Engineer: How does an antibody grip a surface crowded with carboxylates, which are costly to strip of water, with only a few hydrophobic side chains among them? That is the problem on nucleoid-associated protein DD394_05130, from bacteria.

The target sequence is: MQRQIMKQMQKMQNDLASAQKELESATVEGVAGGGAVKVVVTGAQIVKSISISKDAVDPDDMGVLEDLVLVAINDGLEKSRELSSNRMGRVAAGLNLPPGLF

The starting Fv, numbered sequentially along each chain, is: VH: EVQLVESGGGLVKPGGSLRLSCAASGFTFDIYAMHWVRQAPGKGLEWVSSIRGVSGKIYYADSVKGRFTISRDNSGNSLFLQMNSLRVEDTAVYYCARVNWGFKGGKKVSRLDNWGQGTLVTVSS VL: QSVLTQTPSASGTPGQRVTISCSGSRSNLGSRSAYWFQQFPGAAPQLLIYRNNNRASGVPARFSGSKSDTSASLAISGLRSEDEAHYYCAARGSNGDSWVFGGGTKVTVL

Analyst: All structures and binding changes here are computed, not observed. Initially, heavy Arg52 forms salt bridges with target Asp61 and Asp67, while heavy Val54 and Trp101 cover hydrophobic helix residues. The light chain meets target Asp60 and Asp61. Each variant is built on the best design so far, the template.

Engineer: Would heavy R52G/V54I with light Y35E/R92E be a step backward?

Analyst: Yes, predicted binding worsens, and no reliable pose emerges. Both arginines that pair with target Asp61 disappear, as does the hydrogen bond from light Tyr35 to target Asp60. The new glutamates probably add repulsion.

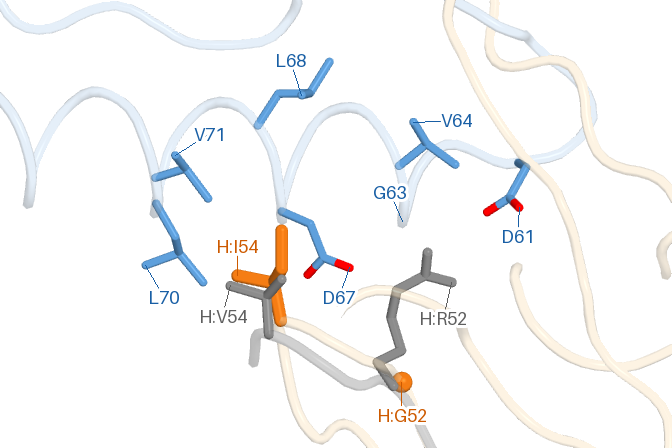
Heavy V54I/R52G laid onto the earlier pose near target Asp61, Asp67 and Leu70, with old side chains gray, new ones orange and target residues blue. Only one of the repeated predictions is pictured each time, with dashes for its possible hydrogen bonds; some don't hold up in repeat predictions, and the text doesn't count them.

Engineer: Is heavy R52Q/V54L better, worse or the same?

Analyst: Worse, by prediction, with the docking uncertain. Glutamine cannot replace arginine's salt bridges, and leucine may fit target Leu70 and Val71 differently from valine.

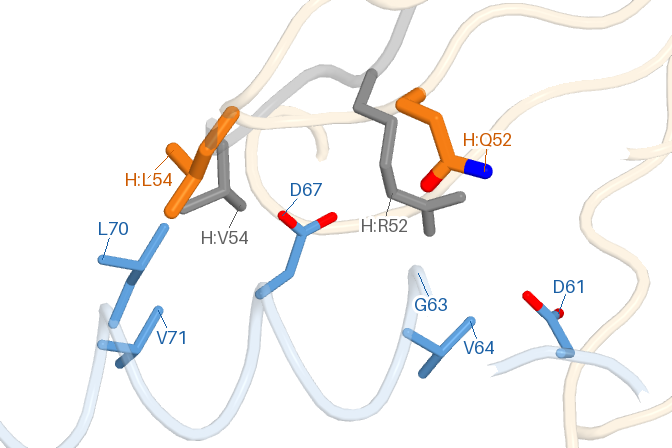
Heavy R52Q/V54L with target Asp61, Asp67, Leu70 and Val71.

Engineer: Does heavy S55R/V109I cost us anything?

Analyst: No, predicted binding holds. Heavy Arg55 trades a backbone hydrogen bond to target Asp67 for salt bridges with Glu66 and Asp67, while heavy Ile109 makes no lasting contact. The pose shifts, pulling heavy Trp101 off target Val64 and Leu68, so gains and losses may cancel. The template stays.

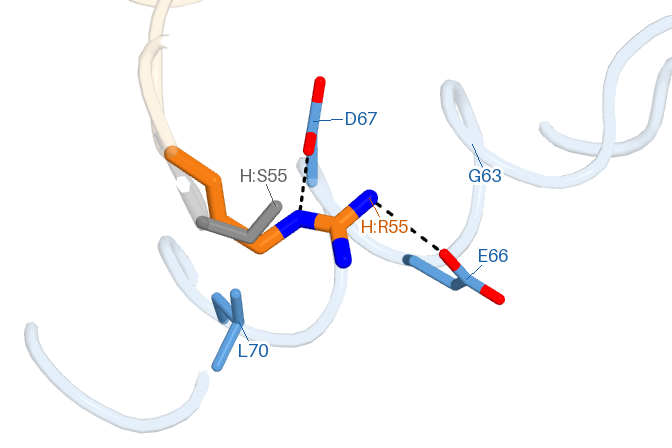
Heavy S55R with target Glu66, Asp67 and Leu70.

Engineer: How does heavy R52Q with light R92A compare?

Analyst: It probably underperforms the template and has no dependable pose. Heavy Val54 is intact this time, which points toward the lost positive charges around target Asp61.

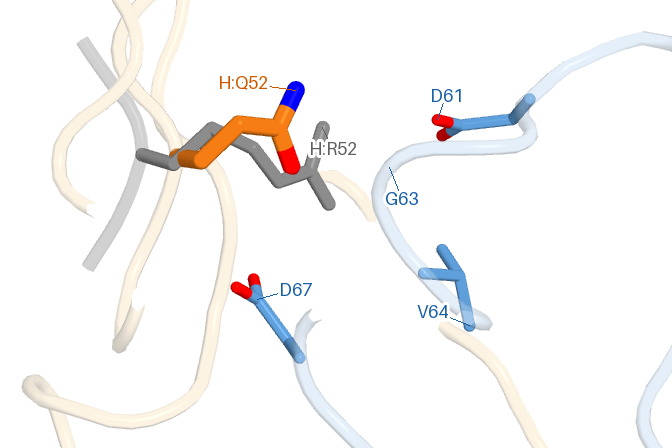
Heavy R52Q with target Asp61, Gly63 and Asp67.

Engineer: If we make heavy R111I with light D97S, do we lose affinity?

Analyst: No, predicted affinity rises greatly, making this the template. Light Asp97 sits near target Asp61, so neutral serine plausibly relieves repulsion. Heavy 111 has no stable contact either way, but may contribute indirectly. In the shifted pose, heavy Trp101 hydrogen-bonds to target Asp58, heavy Phe103 takes over target Leu68, and heavy Gly106 bonds to the backbone of target Gly33.

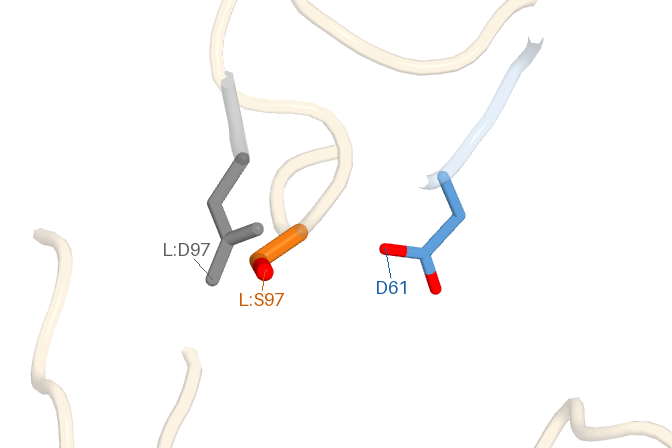
Light D97S with target Asp61.

Engineer: Where does heavy G106N with light S33D land?

Analyst: Below the template, as modelled. Heavy Asn106 keeps the backbone bond to target Gly34 but loses the one to Gly33. Light Asp33 replaces a hydroxyl that bonds to target Asp60 with a charge that should repel it.

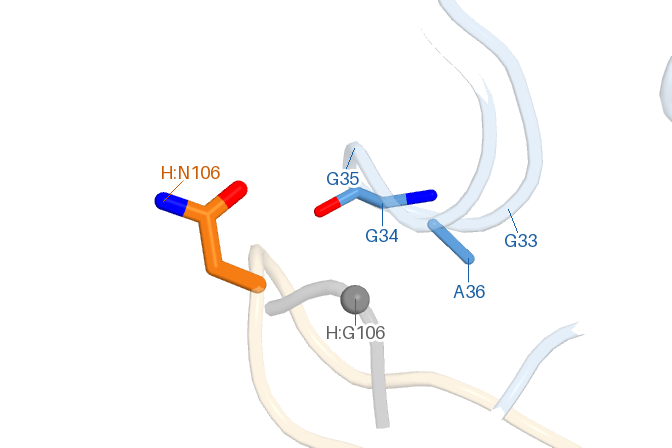
Heavy G106N with target Gly33, Gly34, Gly35 and Ala36.

Engineer: Would heavy R52S with light S33N set us back?

Analyst: Yes, computed binding weakens. Light Asn33 still hydrogen-bonds to target Asp60, but heavy Ser52 forfeits the salt bridges. New bonds from the neighboring heavy backbone to target Asp67 apparently cannot compensate.

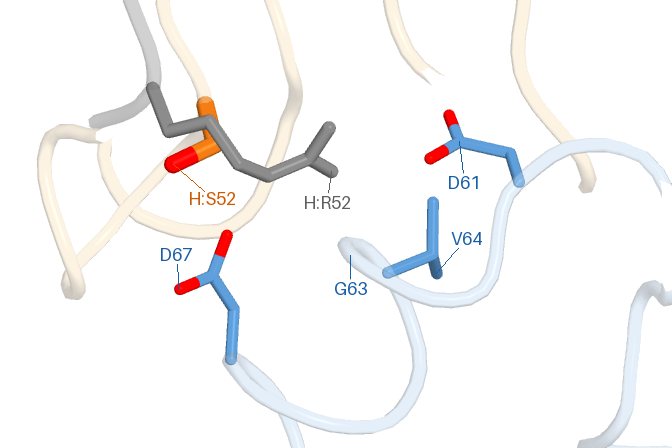
Heavy R52S with target Asp61, Gly63 and Asp67.

Engineer: Is heavy G53K/W101Y better, worse or the same?

Analyst: Better in the prediction, so both carry forward. Heavy Tyr101 preserves tryptophan's hydrogen bond to target Asp58 and also rests against Val64, while heavy Ile31 gains target Asp67 and Leu68. Heavy Lys53 finds no regular partner, though its charge may suit the acidic surface.

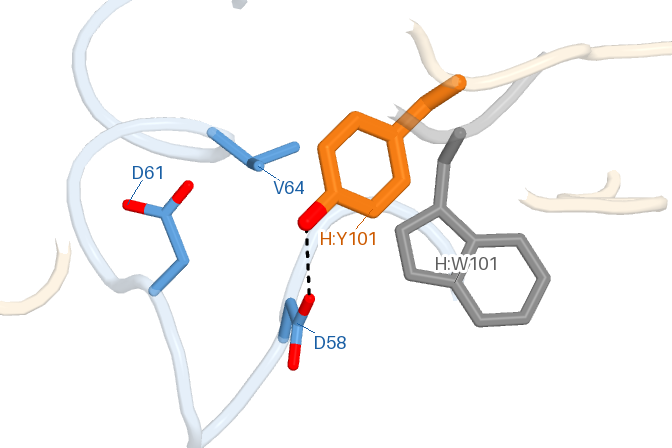
Heavy W101Y with target Asp58, Asp61 and Val64.

Engineer: Does heavy Y101K/G105Q cost any binding?

Analyst: No, it is expected to hold, and the template stays. Heavy Lys101 exchanges tyrosine's bond to target Asp58 and contact with Val64 for bonds to the backbone of target Asp55 and Val57, seemingly an even trade. Heavy 105 loses only a faint contact with target Gly34.

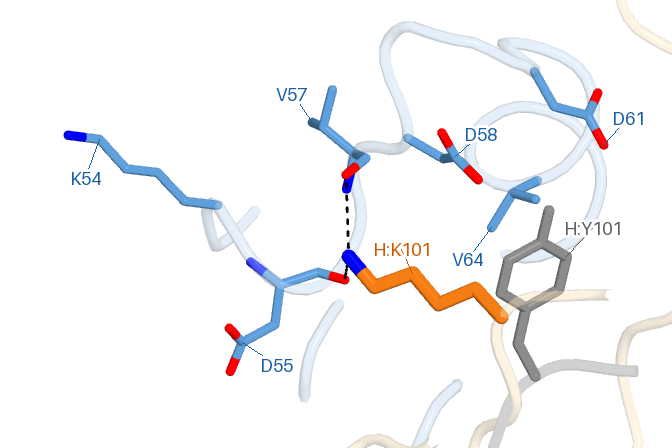
Heavy Y101K with target Asp55, Val57, Asp58 and Val64.

Engineer: Evaluate heavy S55N/G106Y with light Y35L/G96D.

Analyst: It probably falls far short of the template, with no trustworthy pose. Heavy Tyr106 may crowd the target's glycine loop, light Leu35 cannot hydrogen-bond to target Asp60, and light Asp96 brings negative charge toward target Asp60 and Asp61.

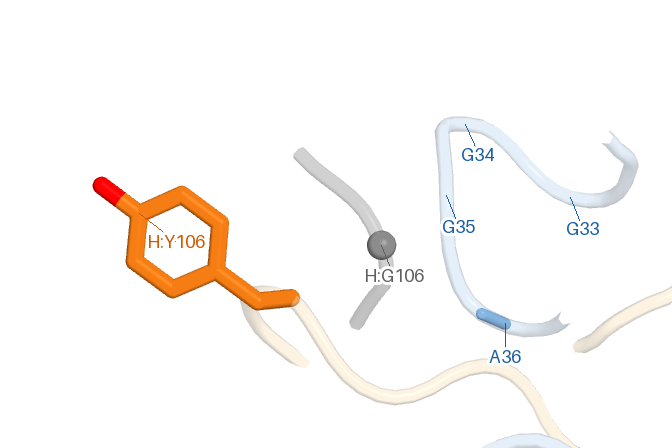
Heavy G106Y laid onto the earlier pose near target Gly33, Gly34 and Gly35.

Engineer: With heavy Y101H and light R92M, do we lose affinity?

Analyst: Yes, predicted affinity falls. Heavy His101 still touches target Asp58 but loses the hydrogen bond and the Val64 contact. Light Met92 lies against target Asp60 and Asp61 without arginine's salt bridge, suggesting that filling the space is not enough.

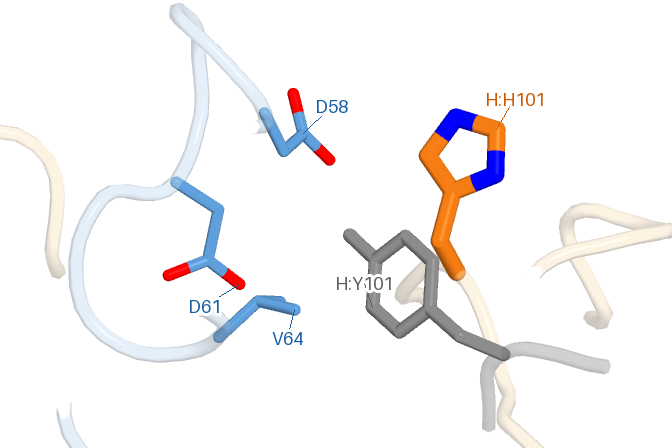
Heavy Y101H with target Asp58, Asp61 and Val64.

Engineer: Where does heavy K108L with light S33A/G96P/S97P land?

Analyst: Above the template in the model, so it takes over. Heavy Leu108 pairs backbones with target Asp55 and covers Ala56, which heavy Phe103 now also reaches. Light Pro96 settles against target Asp61, and the prolines may stiffen their loop. Light Ala33 keeps only its backbone bond to target Asp60. The gain comes despite heavy Arg52 losing its bridge to target Asp67 and light Tyr35 its bond to target Asp60.

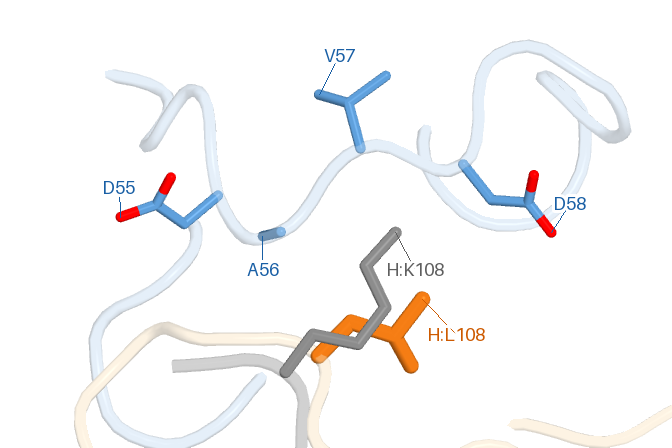
Heavy K108L with target Asp55, Ala56 and Val57.

Engineer: Would heavy K53E/V54F with light A33F/P96L be a step backward?

Analyst: Yes, a large one by prediction, and its placement is unresolved. Heavy Glu53 puts acid near target Asp67, while the other substitutions add bulk where small residues already contact the target. Repulsion or crowding could be responsible.

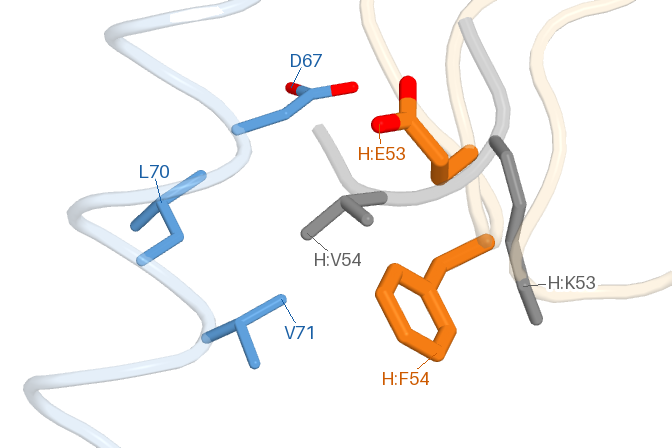
Heavy V54F/K53E laid onto the earlier pose near target Asp67, Leu70 and Val71.

Engineer: Is heavy S55D/G105S better, worse or the same?

Analyst: Much worse, as computed, without a credible pose. Heavy Ser55 bonds to target Asp67 through backbone and hydroxyl, and aspartate would likely repel that partner. Heavy Ser105 might also disturb its loop beside target Gly34.

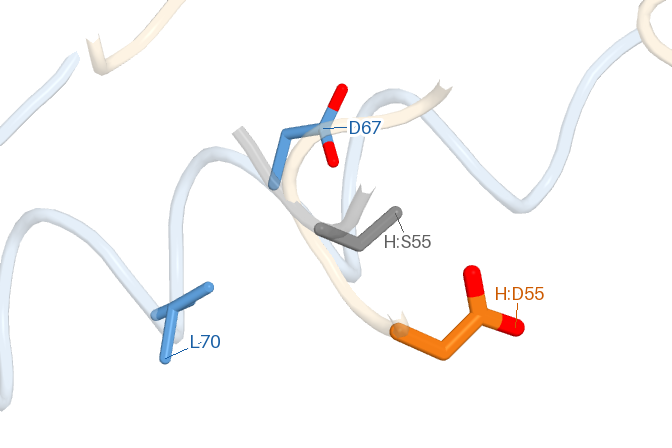
Heavy S55D with target Asp67 and Leu70.

Engineer: Does heavy G102N with light A33S/P96G/P97D cost us anything?

Analyst: Yes, modelled binding drops. Light Ser33 regains its side-chain bond to target Asp60, but light Gly96 loses touch with target Asp61, and light Asp97 restores the like charge beside it. That fits the earlier repulsion argument, though heavy Asn102, with no lasting contact, could alter its loop.

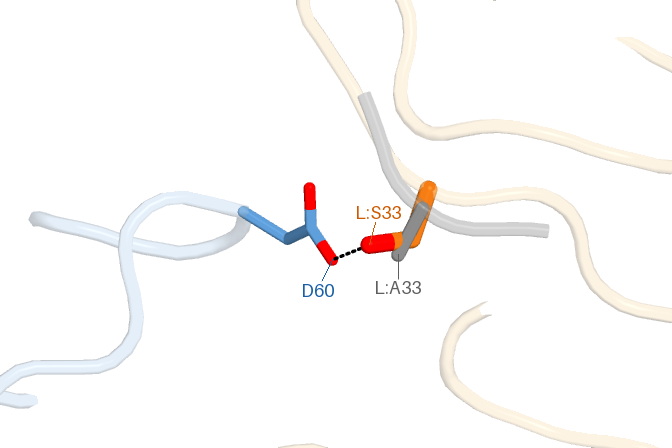
Light A33S with target Asp60.

Engineer: How does heavy F103V with light P97H compare?

Analyst: It probably trails the template badly, and no pose is convincing. Heavy Phe103 spans target Gly33, Ala56 and Leu68, a reach valine likely lacks. Light Pro97 only grazes target Asp61, so histidine's part is unclear.

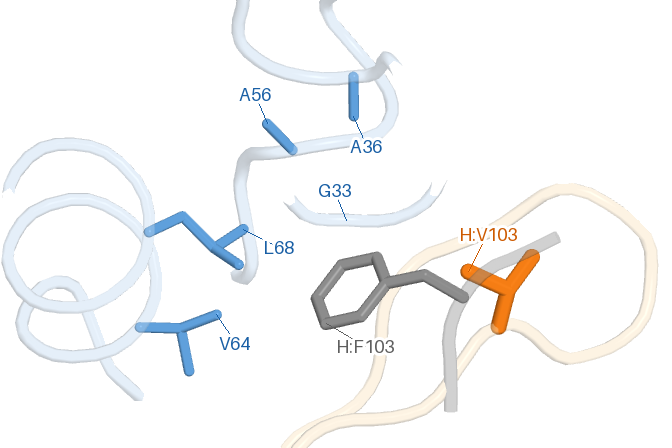
Heavy F103V with target Gly33, Ala56 and Leu68.

Engineer: If we make heavy I31P/F103K with light R51Y/P97I, do we lose affinity?

Analyst: Yes, predicted affinity falls sharply. Heavy Pro31 and Lys103 both disengage, giving up their predecessors' hold on target Leu68, and heavy Ser55 loses its bonds to target Asp67. The light substitutions make only glancing contact. Positive charge seems a poor replacement for this hydrophobic packing.

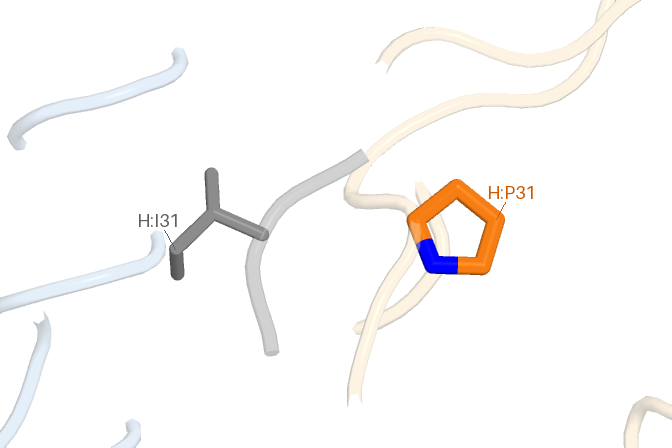
Heavy I31P, with the old binder laid onto the new pose.

Engineer: Which design comes out best?

Analyst: The one carrying heavy G53K/W101Y/K108L/R111I and light S33A/G96P/D97P. It is predicted to bind far better than the start, with moderate confidence in its interface.

Its sequence is: VH: EVQLVESGGGLVKPGGSLRLSCAASGFTFDIYAMHWVRQAPGKGLEWVSSIRKVSGKIYYADSVKGRFTISRDNSGNSLFLQMNSLRVEDTAVYYCARVNYGFKGGKLVSILDNWGQGTLVTVSS VL: QSVLTQTPSASGTPGQRVTISCSGSRSNLGSRAAYWFQQFPGAAPQLLIYRNNNRASGVPARFSGSKSDTSASLAISGLRSEDEAHYYCAARGSNPPSWVFGGGTKVTVL

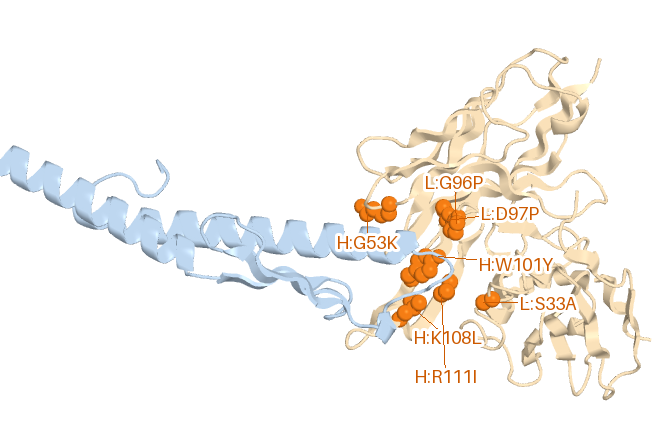
The final complex, with the target pale blue, the binder pale orange and side chains that differ from the start as orange spheres.

Engineer: What does this target want from a binder?

Analyst: Substitutions come in groups, so individual roles are inferred. The predictions favor arginines at heavy 52 and light 92 around target Asp61, a small hydrogen-bond donor or arginine at heavy 55 by target Asp67, and tyrosine, or perhaps lysine, at heavy 101.

They favor hydrophobic side chains at heavy Ile31, Val54, Phe103 and Leu108, covering target Ala56, Leu68, Leu70 and Val71. Heavy Gly106 suits backbone pairing with the target's glycine loop, while compact, neutral residues suit light 33, 96 and 97.

They disfavor removing those arginines, replacing heavy Phe103 with something small or charged, adding bulk at heavy 54 or 106, and placing acidic side chains beside target Asp60, Asp61 or Asp67.